This note concerns the VRR-NUC domain-containing protein from Bradyrhizobium and a nanobody designed to bind it; residues are numbered sequentially along each chain shown.

Target sequence: MIAFACRVDHDPREPSEHKLQTQVIDLIDIGKTHPDIFAFAIPNAGRRGFQTATKMKAEGLRAGVADVCVMLLEGRTGWLELKKRKGGRQSDEQKGFEARCKRLGHPYALARTLDEAITALVRWGVLKPTNF

Starting nanobody sequence: QVQLVESGGGLVQAGGSLRLSCTASGRTSSIRVVAWFRQAPGKERDRVSAILVSTGITWYHDSVKGRFTISRDNAKNTVYLQMNSLKPEDTAVYYCAASGPGKPFNSESYLYWGQGTQVTVSS

Predicted complex (target, then binder):
């Protein structure tokens, strides 16, 4: 009997970046403060054939872009990078993207846990902590 | 592919309590979120509470925070809504809803719904 994807978060092993991102997207969807707030994933490089990767780079795929884009109220856009607590390092390209966000005034956060993601999302006005 | 069945509704005096149950069957491993909605006559359907089934993280509408508690029992494929300190304005048909992977942009896109259970709170 398998119900509700029953694995608990308290597995002693850290959750994958995929699982963390899935939880963050679901959290935004259930808790957002306004129906027009909109989060979506930025496709990361994955296993691809050489021709597909070349075509996507020609179409504007860029290394280092954060994992999740969040359209915020008042014309703002937030960028959320997700990493595992252990073994998850920002690449040089990711550090460059973070610096660009800071220079341009775009909200940016790196989160290694769901709690860290919640903290950033509350700061951005996406979530109210009292609803949780 | 997922069926949801609500139970536990009924008539109760103001200040009383009820516990609703939502039991899932079918391909339940795809469900990531379960929510309770309610709809009073002539009103829009409103989300009351939600739970992320993998983490147990809960969400509550401001009108029920502190009075309602959503919880899960994964062994029984069941989500509960404990409703305490009930008020006449809580009177509605209560629906269980679930969302799976690949959700569309709109967070209100719940794929699976139960048929509803009536809750009536008398003064």
């Amino acid at each position: 009997m398998i119900a509700f994807a029953c694995r608990v978060d308290h597995d002693p092993r850290e959750p994958s970046e995929h699982k963390l991102q899935t939880q963050v997207i679901d959290l935004i969807d259930i808790g957002k403060t306004h129906p027009d707030i909109f989060a979506f994933a930025i496709p990361n490089a994955g296993r691809r054939g050489f021709q597909t990767a070349t075509k996507m780079k020609a179409e504007g795929l860029r290394a280092g872009v954060a994992d999740v884009c969040v359209m915020l109220l008042e014309g703002r856009t937030g960028w959320l990078e997700l990493k595992k607590r252990k073994g998850g390092r920002q690449s040089d390209e990711q550090k460059g993207f973070e610096a660009r966000c800071k220079r341009l005034g775009h909200p940016y956060a790196l989160a290694r846990t769901l709690d860290e993601a919640i903290t950033a999302l509350v700061r951005w006005g996406v979530l109210k902590p009292t609803n949780f | 592919q997922v069926q949801l069945v609500e139970s536990g509704g009924g008539l109760v005096q103001a200040g009383g309590s009820l516990r609703l149950s939502c039991t899932a069957s079918g391909r339940t491993s795809s469900i990531r979120v379960v929510a309770w909605f309610r709809q009073a006559p002539g009103k829009e359907r409103d989300r009351v509470s939600a739970i992320l089934v993998s983490t147990g993280i809960t969400w509550y509408h401001d009108s029920v925070k502190g009075r309602f508690t959503i919880s899960r029992d994964n062994a029984k494929n069941t989500v509960y809504l404990q409703m305490n300190s009930l008020k006449p304005e809580d009177t509605a048909v209560y629906y269980c809803a679930a969302s799976g992977p690949g959700k569309p942009f709109n967070s209100e896109s719940y794929l699976y719904w139960g048929q509803g259970t009536q809750v009536t709170v008398s003064s």

All structures here are computed, and each reported effect rests on how a structure prediction model rates the interface, not on any measurement.

The first variant carries leucine in place of Val33, in the nanobody's first binding loop (CDR1). It binds the target about equally, probably, and the starting design remains the incumbent. Val33 packs against Ile30, on a helix of the target, and Leu33 keeps that contact. Two neighbouring nanobody residues lose a little: Arg32 no longer packs against target Asp26, and Leu52 no longer packs against target Leu27. Valine and leucine are both aliphatic, which may be why the exchange matters so little.

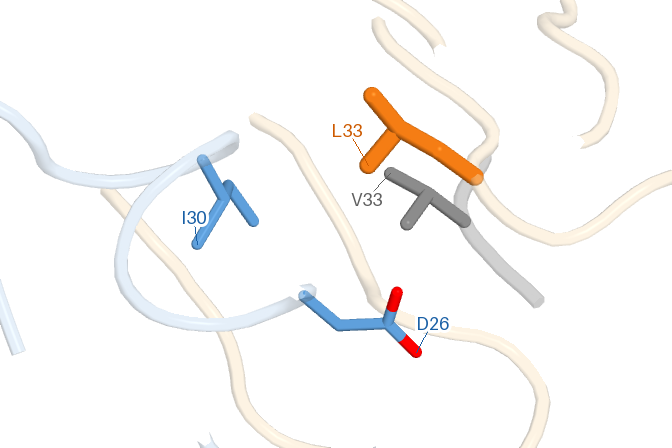
Leucine in place of Val33, with the old side chain in gray, the new one in orange and target residues Asp26 and Ile30 in blue. Throughout, dashed lines are the polar contacts of just the one model drawn; some don't hold up in repeat predictions, and the text doesn't count them.

The next variant has arginine in place of Leu52, in the second binding loop (CDR2). Predicted binding verdict for this replacement in the binder: much worsened. The starting design stays the incumbent. There, Leu52 lies against three helical residues of the target, Asp26, Leu27 and Ile30. With Arg52 the model finds no placement of the nanobody that it can trust, so no new contacts can be described. A likely reason is that a long, charged side chain is a poor substitute for an aliphatic one beside Leu27 and Ile30.

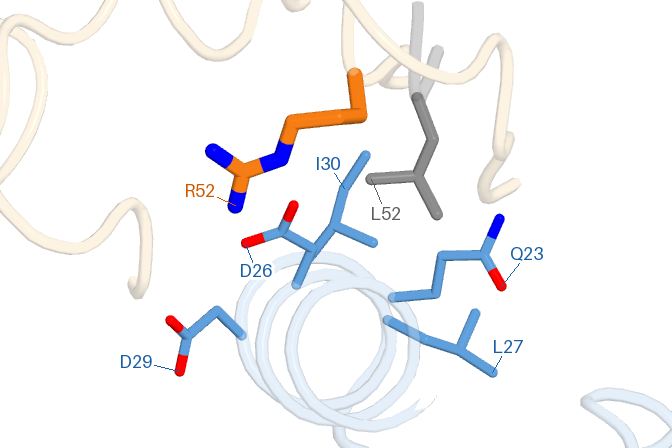
Arginine in place of Leu52, shown with target residues Gln23, Asp26, Leu27, Asp29 and Ile30.

Serine in place of Pro104 alters the third binding loop (CDR3). Per the model, this replacement probably enhances recognition of the target, and the variant becomes the incumbent. Neither Pro104 nor Ser104 has a lasting contact with the target, so any benefit must be indirect. Next to it, the nanobody's Lys103 gains a salt bridge with target Asp26, while Ile57 of CDR2 gives up its packing against target Leu114. The new pairing of opposite charges may help, but the contacts do not establish it as the cause.

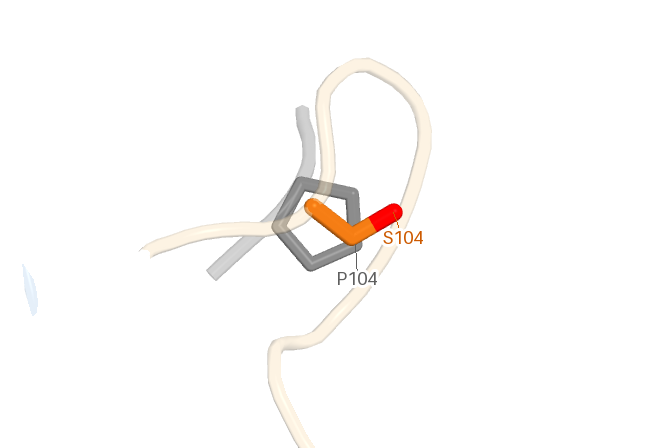
Serine in place of Pro104, a position with no target residue close enough to be drawn.

Methionine in place of Phe105 is tried one position further along CDR3, with Ser104 retained. This variant is predicted to bind the target about as well as the incumbent, which is unchanged. Phe105 only grazes target Phe38. Met105 finds more to touch, packing against Lys32, His34 and Pro35 of the target, yet the added contact brings no predicted gain. Both side chains are largely nonpolar, and the position seems to tolerate either.

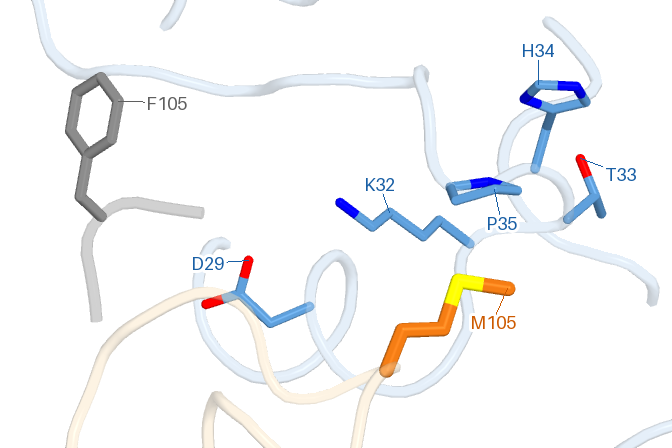
Methionine in place of Phe105, shown with target residues Asp29, Lys32, Thr33, His34 and Pro35.

The next variant combines two replacements: serine in place of Arg32 in CDR1 and leucine in place of Val53 in CDR2. It binds the target about equally, probably, and the incumbent stands. Arg32 packs against target Thr22 and Asp26 and forms a salt bridge with Asp26; the shorter, uncharged Ser32 cannot form that bridge and merely comes near Asp26. Val53 rests on target Phe4 and Ala5, and Leu53 keeps only Phe4. The nanobody also shifts on the target, with Ile57 regaining Leu114 and Lys103 losing its salt bridge with Asp26. Such a rearrangement may offset the lost charge pairing, though the joint change does not show how much each replacement contributes.

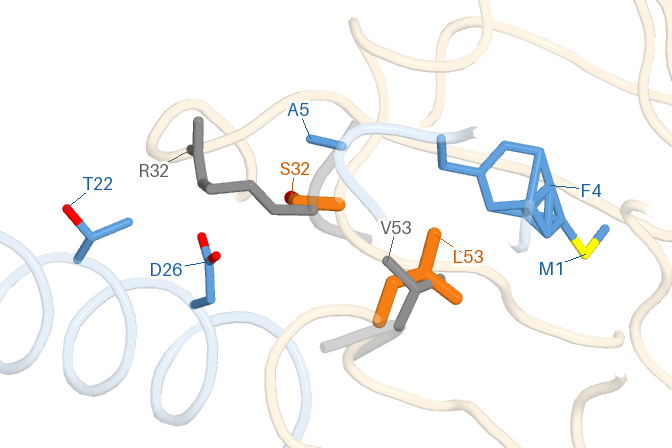
Serine in place of Arg32 and leucine in place of Val53, shown with target residues Met1, Phe4, Ala5, Thr22 and Asp26.

Two CDR2 positions change in the following variant, with tyrosine in place of Ser54 and arginine in place of Trp59. Predicted binding verdict for the pair in the binder: much worsened. The incumbent is kept. Its Ser54 sits lightly near target Ala5, Cys6 and Gln23, whereas Trp59 packs against Ile30 and Gly31 at the end of a target helix. The variant has no dependable predicted placement. Losing a broad aromatic surface at position 59 in exchange for a charged chain is a plausible contributor, but the larger Tyr54 arrives with it and the two effects cannot be separated.

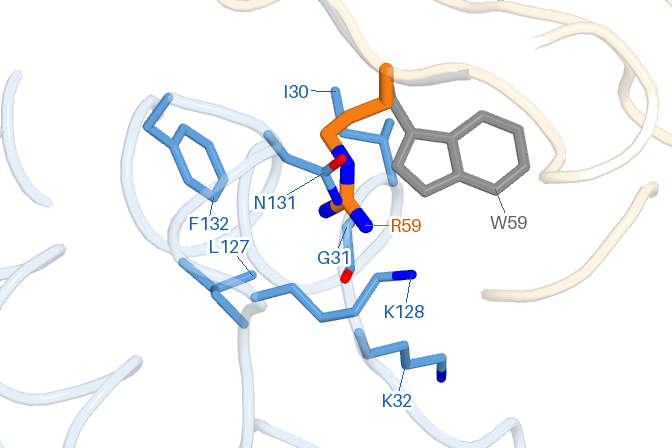
Arginine in place of Trp59, shown with target residues Ile30, Gly31, Lys32, Leu127, Lys128, Asn131 and Phe132.

Asparagine is then placed at two positions at once, in place of Thr58 in CDR2 and in place of Lys103 in CDR3. Per the model, this pair probably impairs recognition of the target, and the incumbent remains. Thr58 lies near target Asn131, and Asn58 stays there, also approaching Phe132. The contacts change more at position 103: the lysine packs against target Ile25 and forms salt bridges with Asp26 and Asp29, while the asparagine only comes close to Asp29 and Lys32. The nanobody's Lys65 gains a hydrogen bond to the backbone of target Thr130, evidently without making up the difference. Asparagine carries no charge to pair with the two aspartates, which may contribute to the decline.

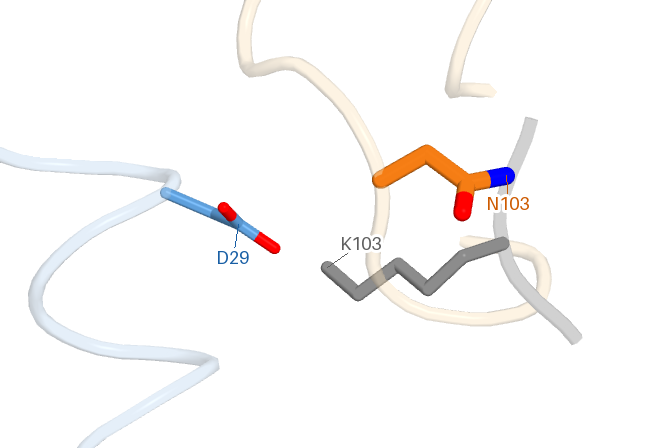
Asparagine in place of Lys103, shown with target residue Asp29.

Another pair joins lysine in place of Arg32 in CDR1 with phenylalanine in place of Tyr110 in CDR3. This variant is predicted to bind the target far worse, and the incumbent is retained. In it, Arg32 packs against target Thr22 and Asp26 and is salt-bridged to Asp26, while Tyr110 makes only a slight approach to target Ile30. With both replacements the model gives no reliable arrangement. Lysine keeps the positive charge and phenylalanine keeps the aromatic ring, so the contacts do not explain so large a fall, nor do they show which replacement matters more.

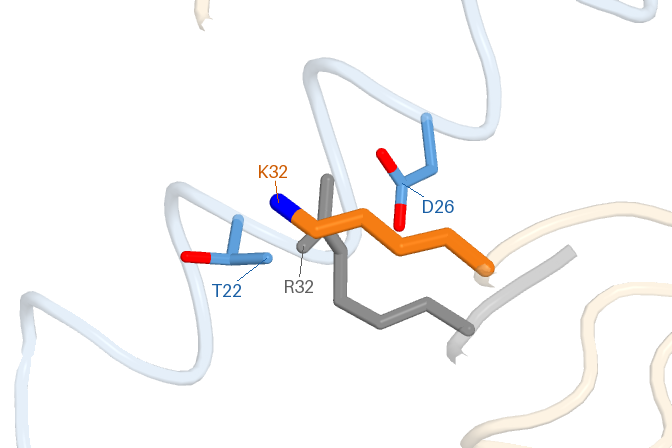
Lysine in place of Arg32, shown with target residues Thr22 and Asp26.

Two larger hydrophobic side chains come next: tryptophan in place of Ser29 in CDR1 and leucine in place of Thr55 in CDR2. The variant binds the target worse, probably, and the incumbent is unchanged. Ser29 lies near target Ile2 and Ala3, and Trp29, despite its size, approaches only Ala3. Thr55 packs against target Gln23, and Leu55 adds Val8 to that contact. Elsewhere, Leu52 loses target Leu27 and Lys103 loses its salt bridge with target Asp26. The added bulk may disturb these neighbours, but the pair leaves open which replacement is responsible.

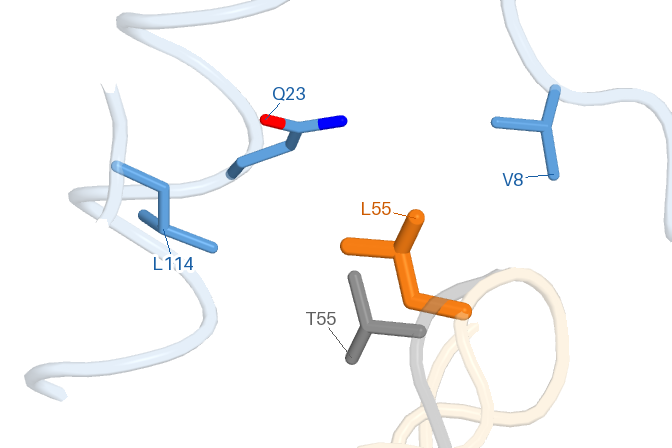
Leucine in place of Thr55, shown with target residues Val8, Gln23 and Leu114.

The following variant has leucine in place of Ser29 in CDR1 and tyrosine in place of Ala50 in CDR2. Predicted binding verdict for the pair in the binder: much worsened. The incumbent holds. Its Ser29 makes the same light approach to target Ile2 and Ala3 as before, and its small Ala50 packs directly against target Ile30. No trustworthy placement is predicted once both are replaced. Tyrosine is far larger than alanine and may not fit so close to the target helix, although Leu29 could also play a part.

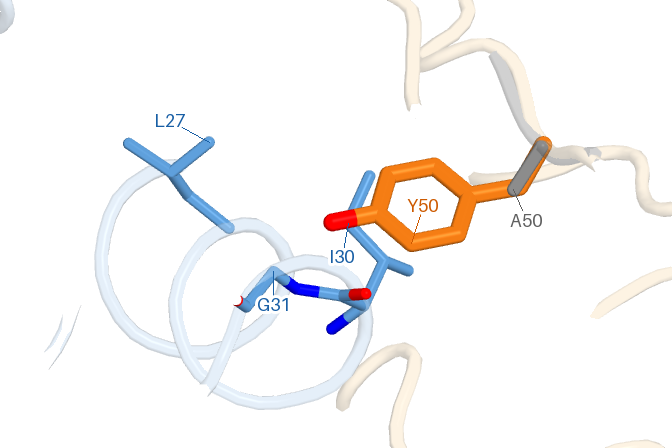
Tyrosine in place of Ala50, shown with target residues Leu27, Ile30 and Gly31.

Positions 32 and 103 are now changed together, with asparagine in place of Arg32 and histidine in place of Lys103. Per the model, this pair probably leaves recognition of the target intact, and the incumbent is not replaced. Arg32 gives up its salt bridge with target Asp26, but Asn32 forms a hydrogen bond to the same residue. Lys103 gives up its packing on target Ile25 and its salt bridges with Asp26 and Asp29; at His103, the nanobody's backbone instead hydrogen-bonds to Asp29. These polar contacts may compensate for the lost salt bridges, so neither original side chain appears strictly necessary in this combination.

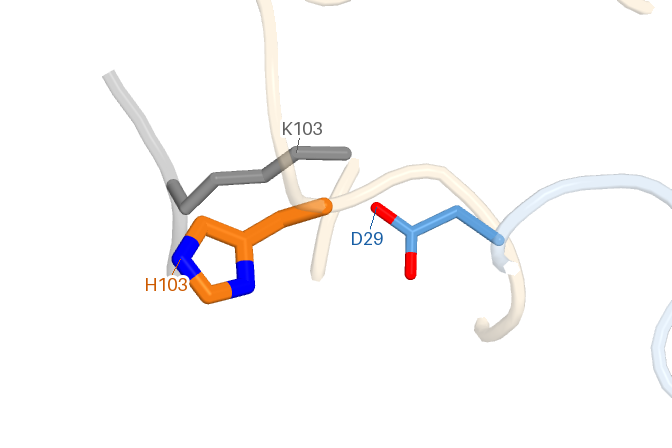
Histidine in place of Lys103, shown with target residue Asp29.

Valine in place of Thr55 in CDR2 is paired with lysine in place of Ser99 in CDR3. This variant is predicted to bind the target better, and it becomes the incumbent, carrying Val55 and Lys99 along with Ser104. Thr55 packs against target Gln23; Val55 touches Gln23 and Leu114 only lightly. Ser99 has no lasting target contact, whereas Lys99 forms salt bridges with Asp26 and Asp29. Around them, Ile57 packs against target Leu114 again, and the nanobody's Glu108 pairs with target Lys32, though it also sits near the like-charged Asp29. Lys103 loses its salt bridge with Asp26. A positive charge facing two aspartates is a plausible source of the gain, but Val55 changes at the same time and may share in it.

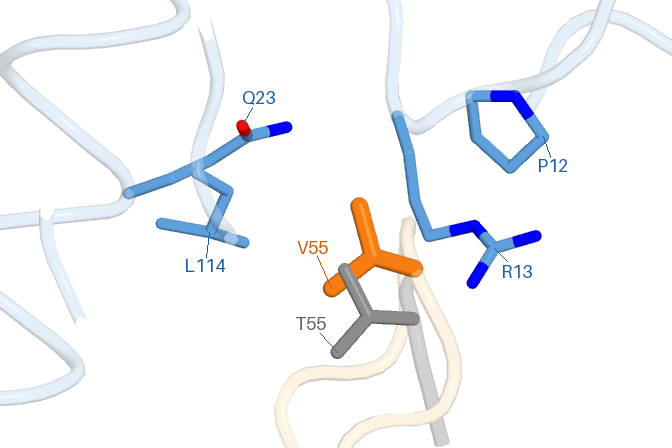
Valine in place of Thr55, shown with target residues Pro12, Arg13, Gln23 and Leu114.

Two aromatic side chains are then introduced, phenylalanine in place of Thr58 in CDR2 and histidine in place of Ser107 in CDR3. The variant binds the target about equally, probably, and the incumbent stays. Thr58 and Phe58 alike only brush target Asn131 and Phe132. Ser107 lies near target Asp29, while His107 packs against Ile25. Val55 now packs against target Leu114, but Ile57 loses that residue and Arg32 loses Thr22; Lys65 gains a hydrogen bond to the backbone of target Phe132. These gains and losses may roughly cancel.

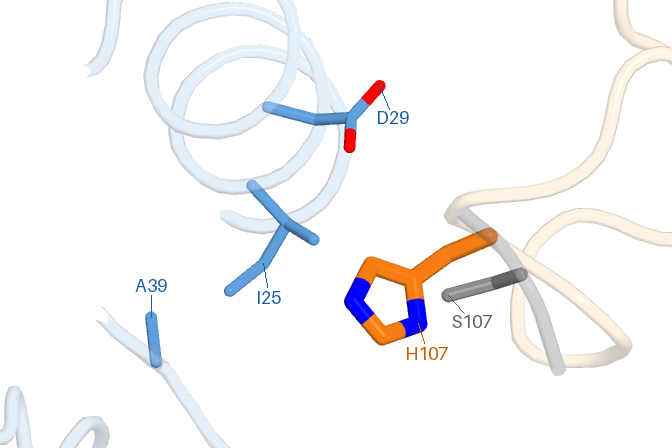
Histidine in place of Ser107, shown with target residues Ile25, Asp29 and Ala39.

Aspartate is placed at two positions, in place of Leu52 in CDR2 and in place of Glu108 in CDR3. Predicted binding verdict for the pair in the binder: much worsened. The incumbent is kept. There, Leu52 packs against target Asp26, Leu27 and Ile30, and Glu108 packs on Asp29 while forming a salt bridge with Lys32. The model offers no dependable pose for the variant. A negative charge at position 52 would sit beside target Asp26 and among aliphatic side chains, a probable handicap, though the shorter acid at position 108 is not tested separately.

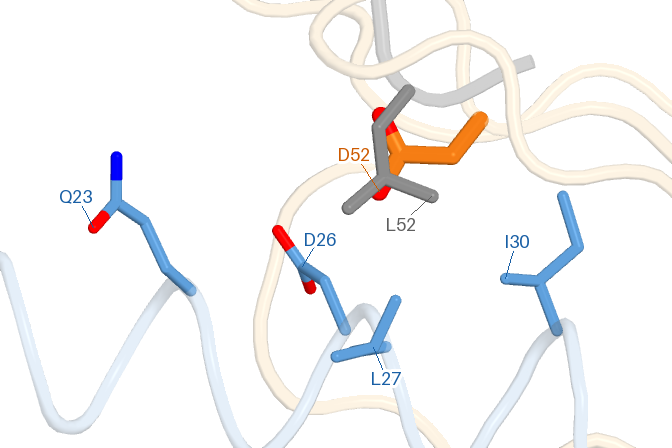
Aspartate in place of Leu52, shown with target residues Gln23, Asp26, Leu27 and Ile30.

The next pair makes two CDR2 side chains smaller, with glycine in place of Ser54 and alanine in place of Thr58. Per the model, it probably enhances recognition of the target, and the variant becomes the incumbent. Ser54 lies near target Ala5, Cys6 and Gln23, of which Gly54 approaches only Ala5. Ala58 keeps the light contact with Asn131 and Phe132 that Thr58 has. Lys65 gains a hydrogen bond to the backbone of target Phe132, which may help, but the same bond accompanies Phe58 without any predicted gain. The contacts therefore leave the improvement largely unexplained.

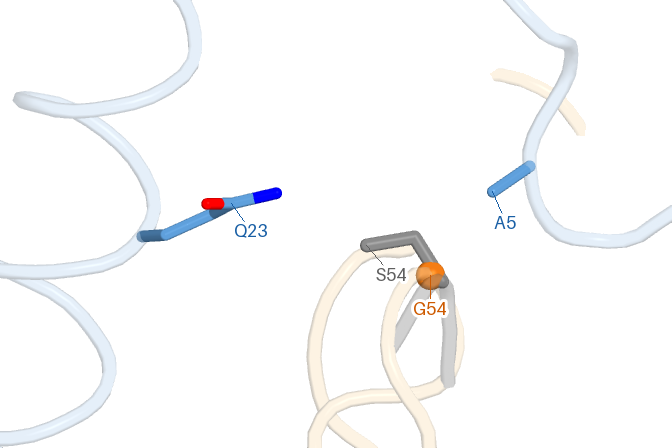
Glycine in place of Ser54, shown with target residues Ala5 and Gln23.

Methionine in place of Phe105 returns, now joined by aspartate in place of Asn106, also in CDR3. This variant is predicted to bind the target about as well as the incumbent, which is kept. None of the four side chains, old or new, has a lasting contact with the target. That absence is consistent with the small effect, even though Asp106 adds a negative charge.

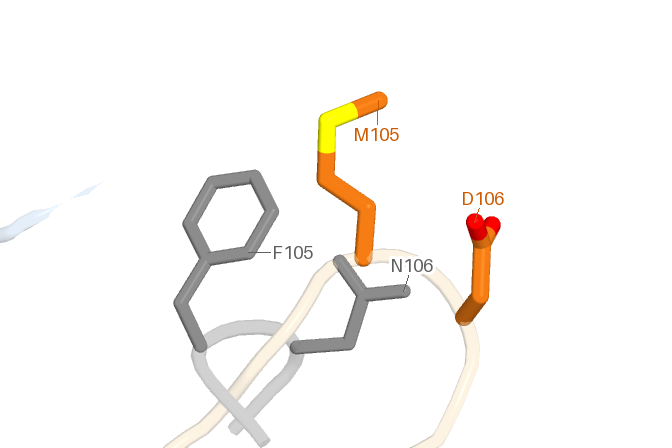
Methionine in place of Phe105 and aspartate in place of Asn106, with no target residue close enough to be drawn.

The best design overall is therefore the one with Gly54, Val55, Ala58, Lys99 and Ser104. It is predicted to bind far better than the starting nanobody, and its interface is modelled with confidence.

Sequence of the best design: QVQLVESGGGLVQAGGSLRLSCTASGRTSSIRVVAWFRQAPGKERDRVSAILVGVGIAWYHDSVKGRFTISRDNAKNTVYLQMNSLKPEDTAVYYCAAKGPGKSFNSESYLYWGQGTQVTVSS

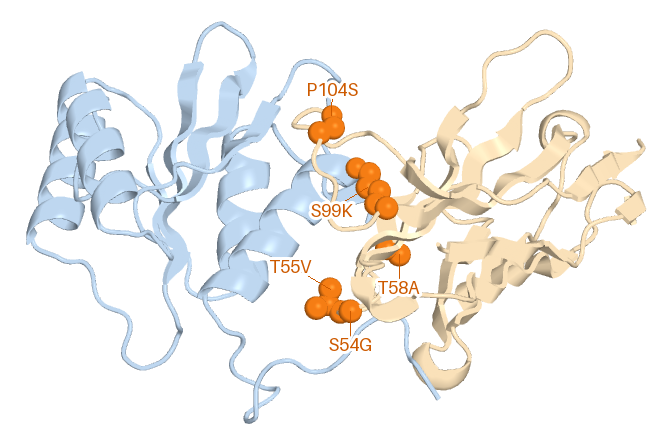
The whole complex of the best design, with the target in pale blue, the nanobody in pale orange and the side chains that differ from the start as orange spheres.

Taken together, the predictions favor a binder that meets this target with a nonpolar centre edged by matched charges. At the centre, nanobody Leu52 lies on target Asp26, Leu27 and Ile30, and an aliphatic side chain is favored there: arginine alone is predicted to be far worse, and so is aspartate in a pair. Position 33 accepts valine or leucine against Ile30. A small residue at position 50 and an aromatic one at position 59 also look worth keeping, although each was tested only alongside another change. Ile57 adds nonpolar contact with target Leu114 and Phe132, while Ala24, Ile31, Val34, Val53 and Val79 gather around target Phe4.

At the edge, target Asp26 and Asp29 suit positively charged partners, such as Lys99 and Arg32 in the best design. Position 32 is not simply a matter of charge, however, since serine and asparagine are tolerated in pairs while lysine appears in a far worse one. Glu108 and Asp62 supply the opposite charge for target Lys32 and Lys128. Arg47, Lys65 and Asn77 form hydrogen bonds to the target's backbone and merit keeping, though none was varied.

The main things to avoid are charge at position 52 and, more tentatively, bulk at position 50 or the loss of the aromatic ring at position 59. Large hydrophobic residues at position 29 appear only in weaker pairs, so they too call for caution. Position 105, by contrast, accepts phenylalanine or methionine with little predicted effect, and is a less promising place to look for gains.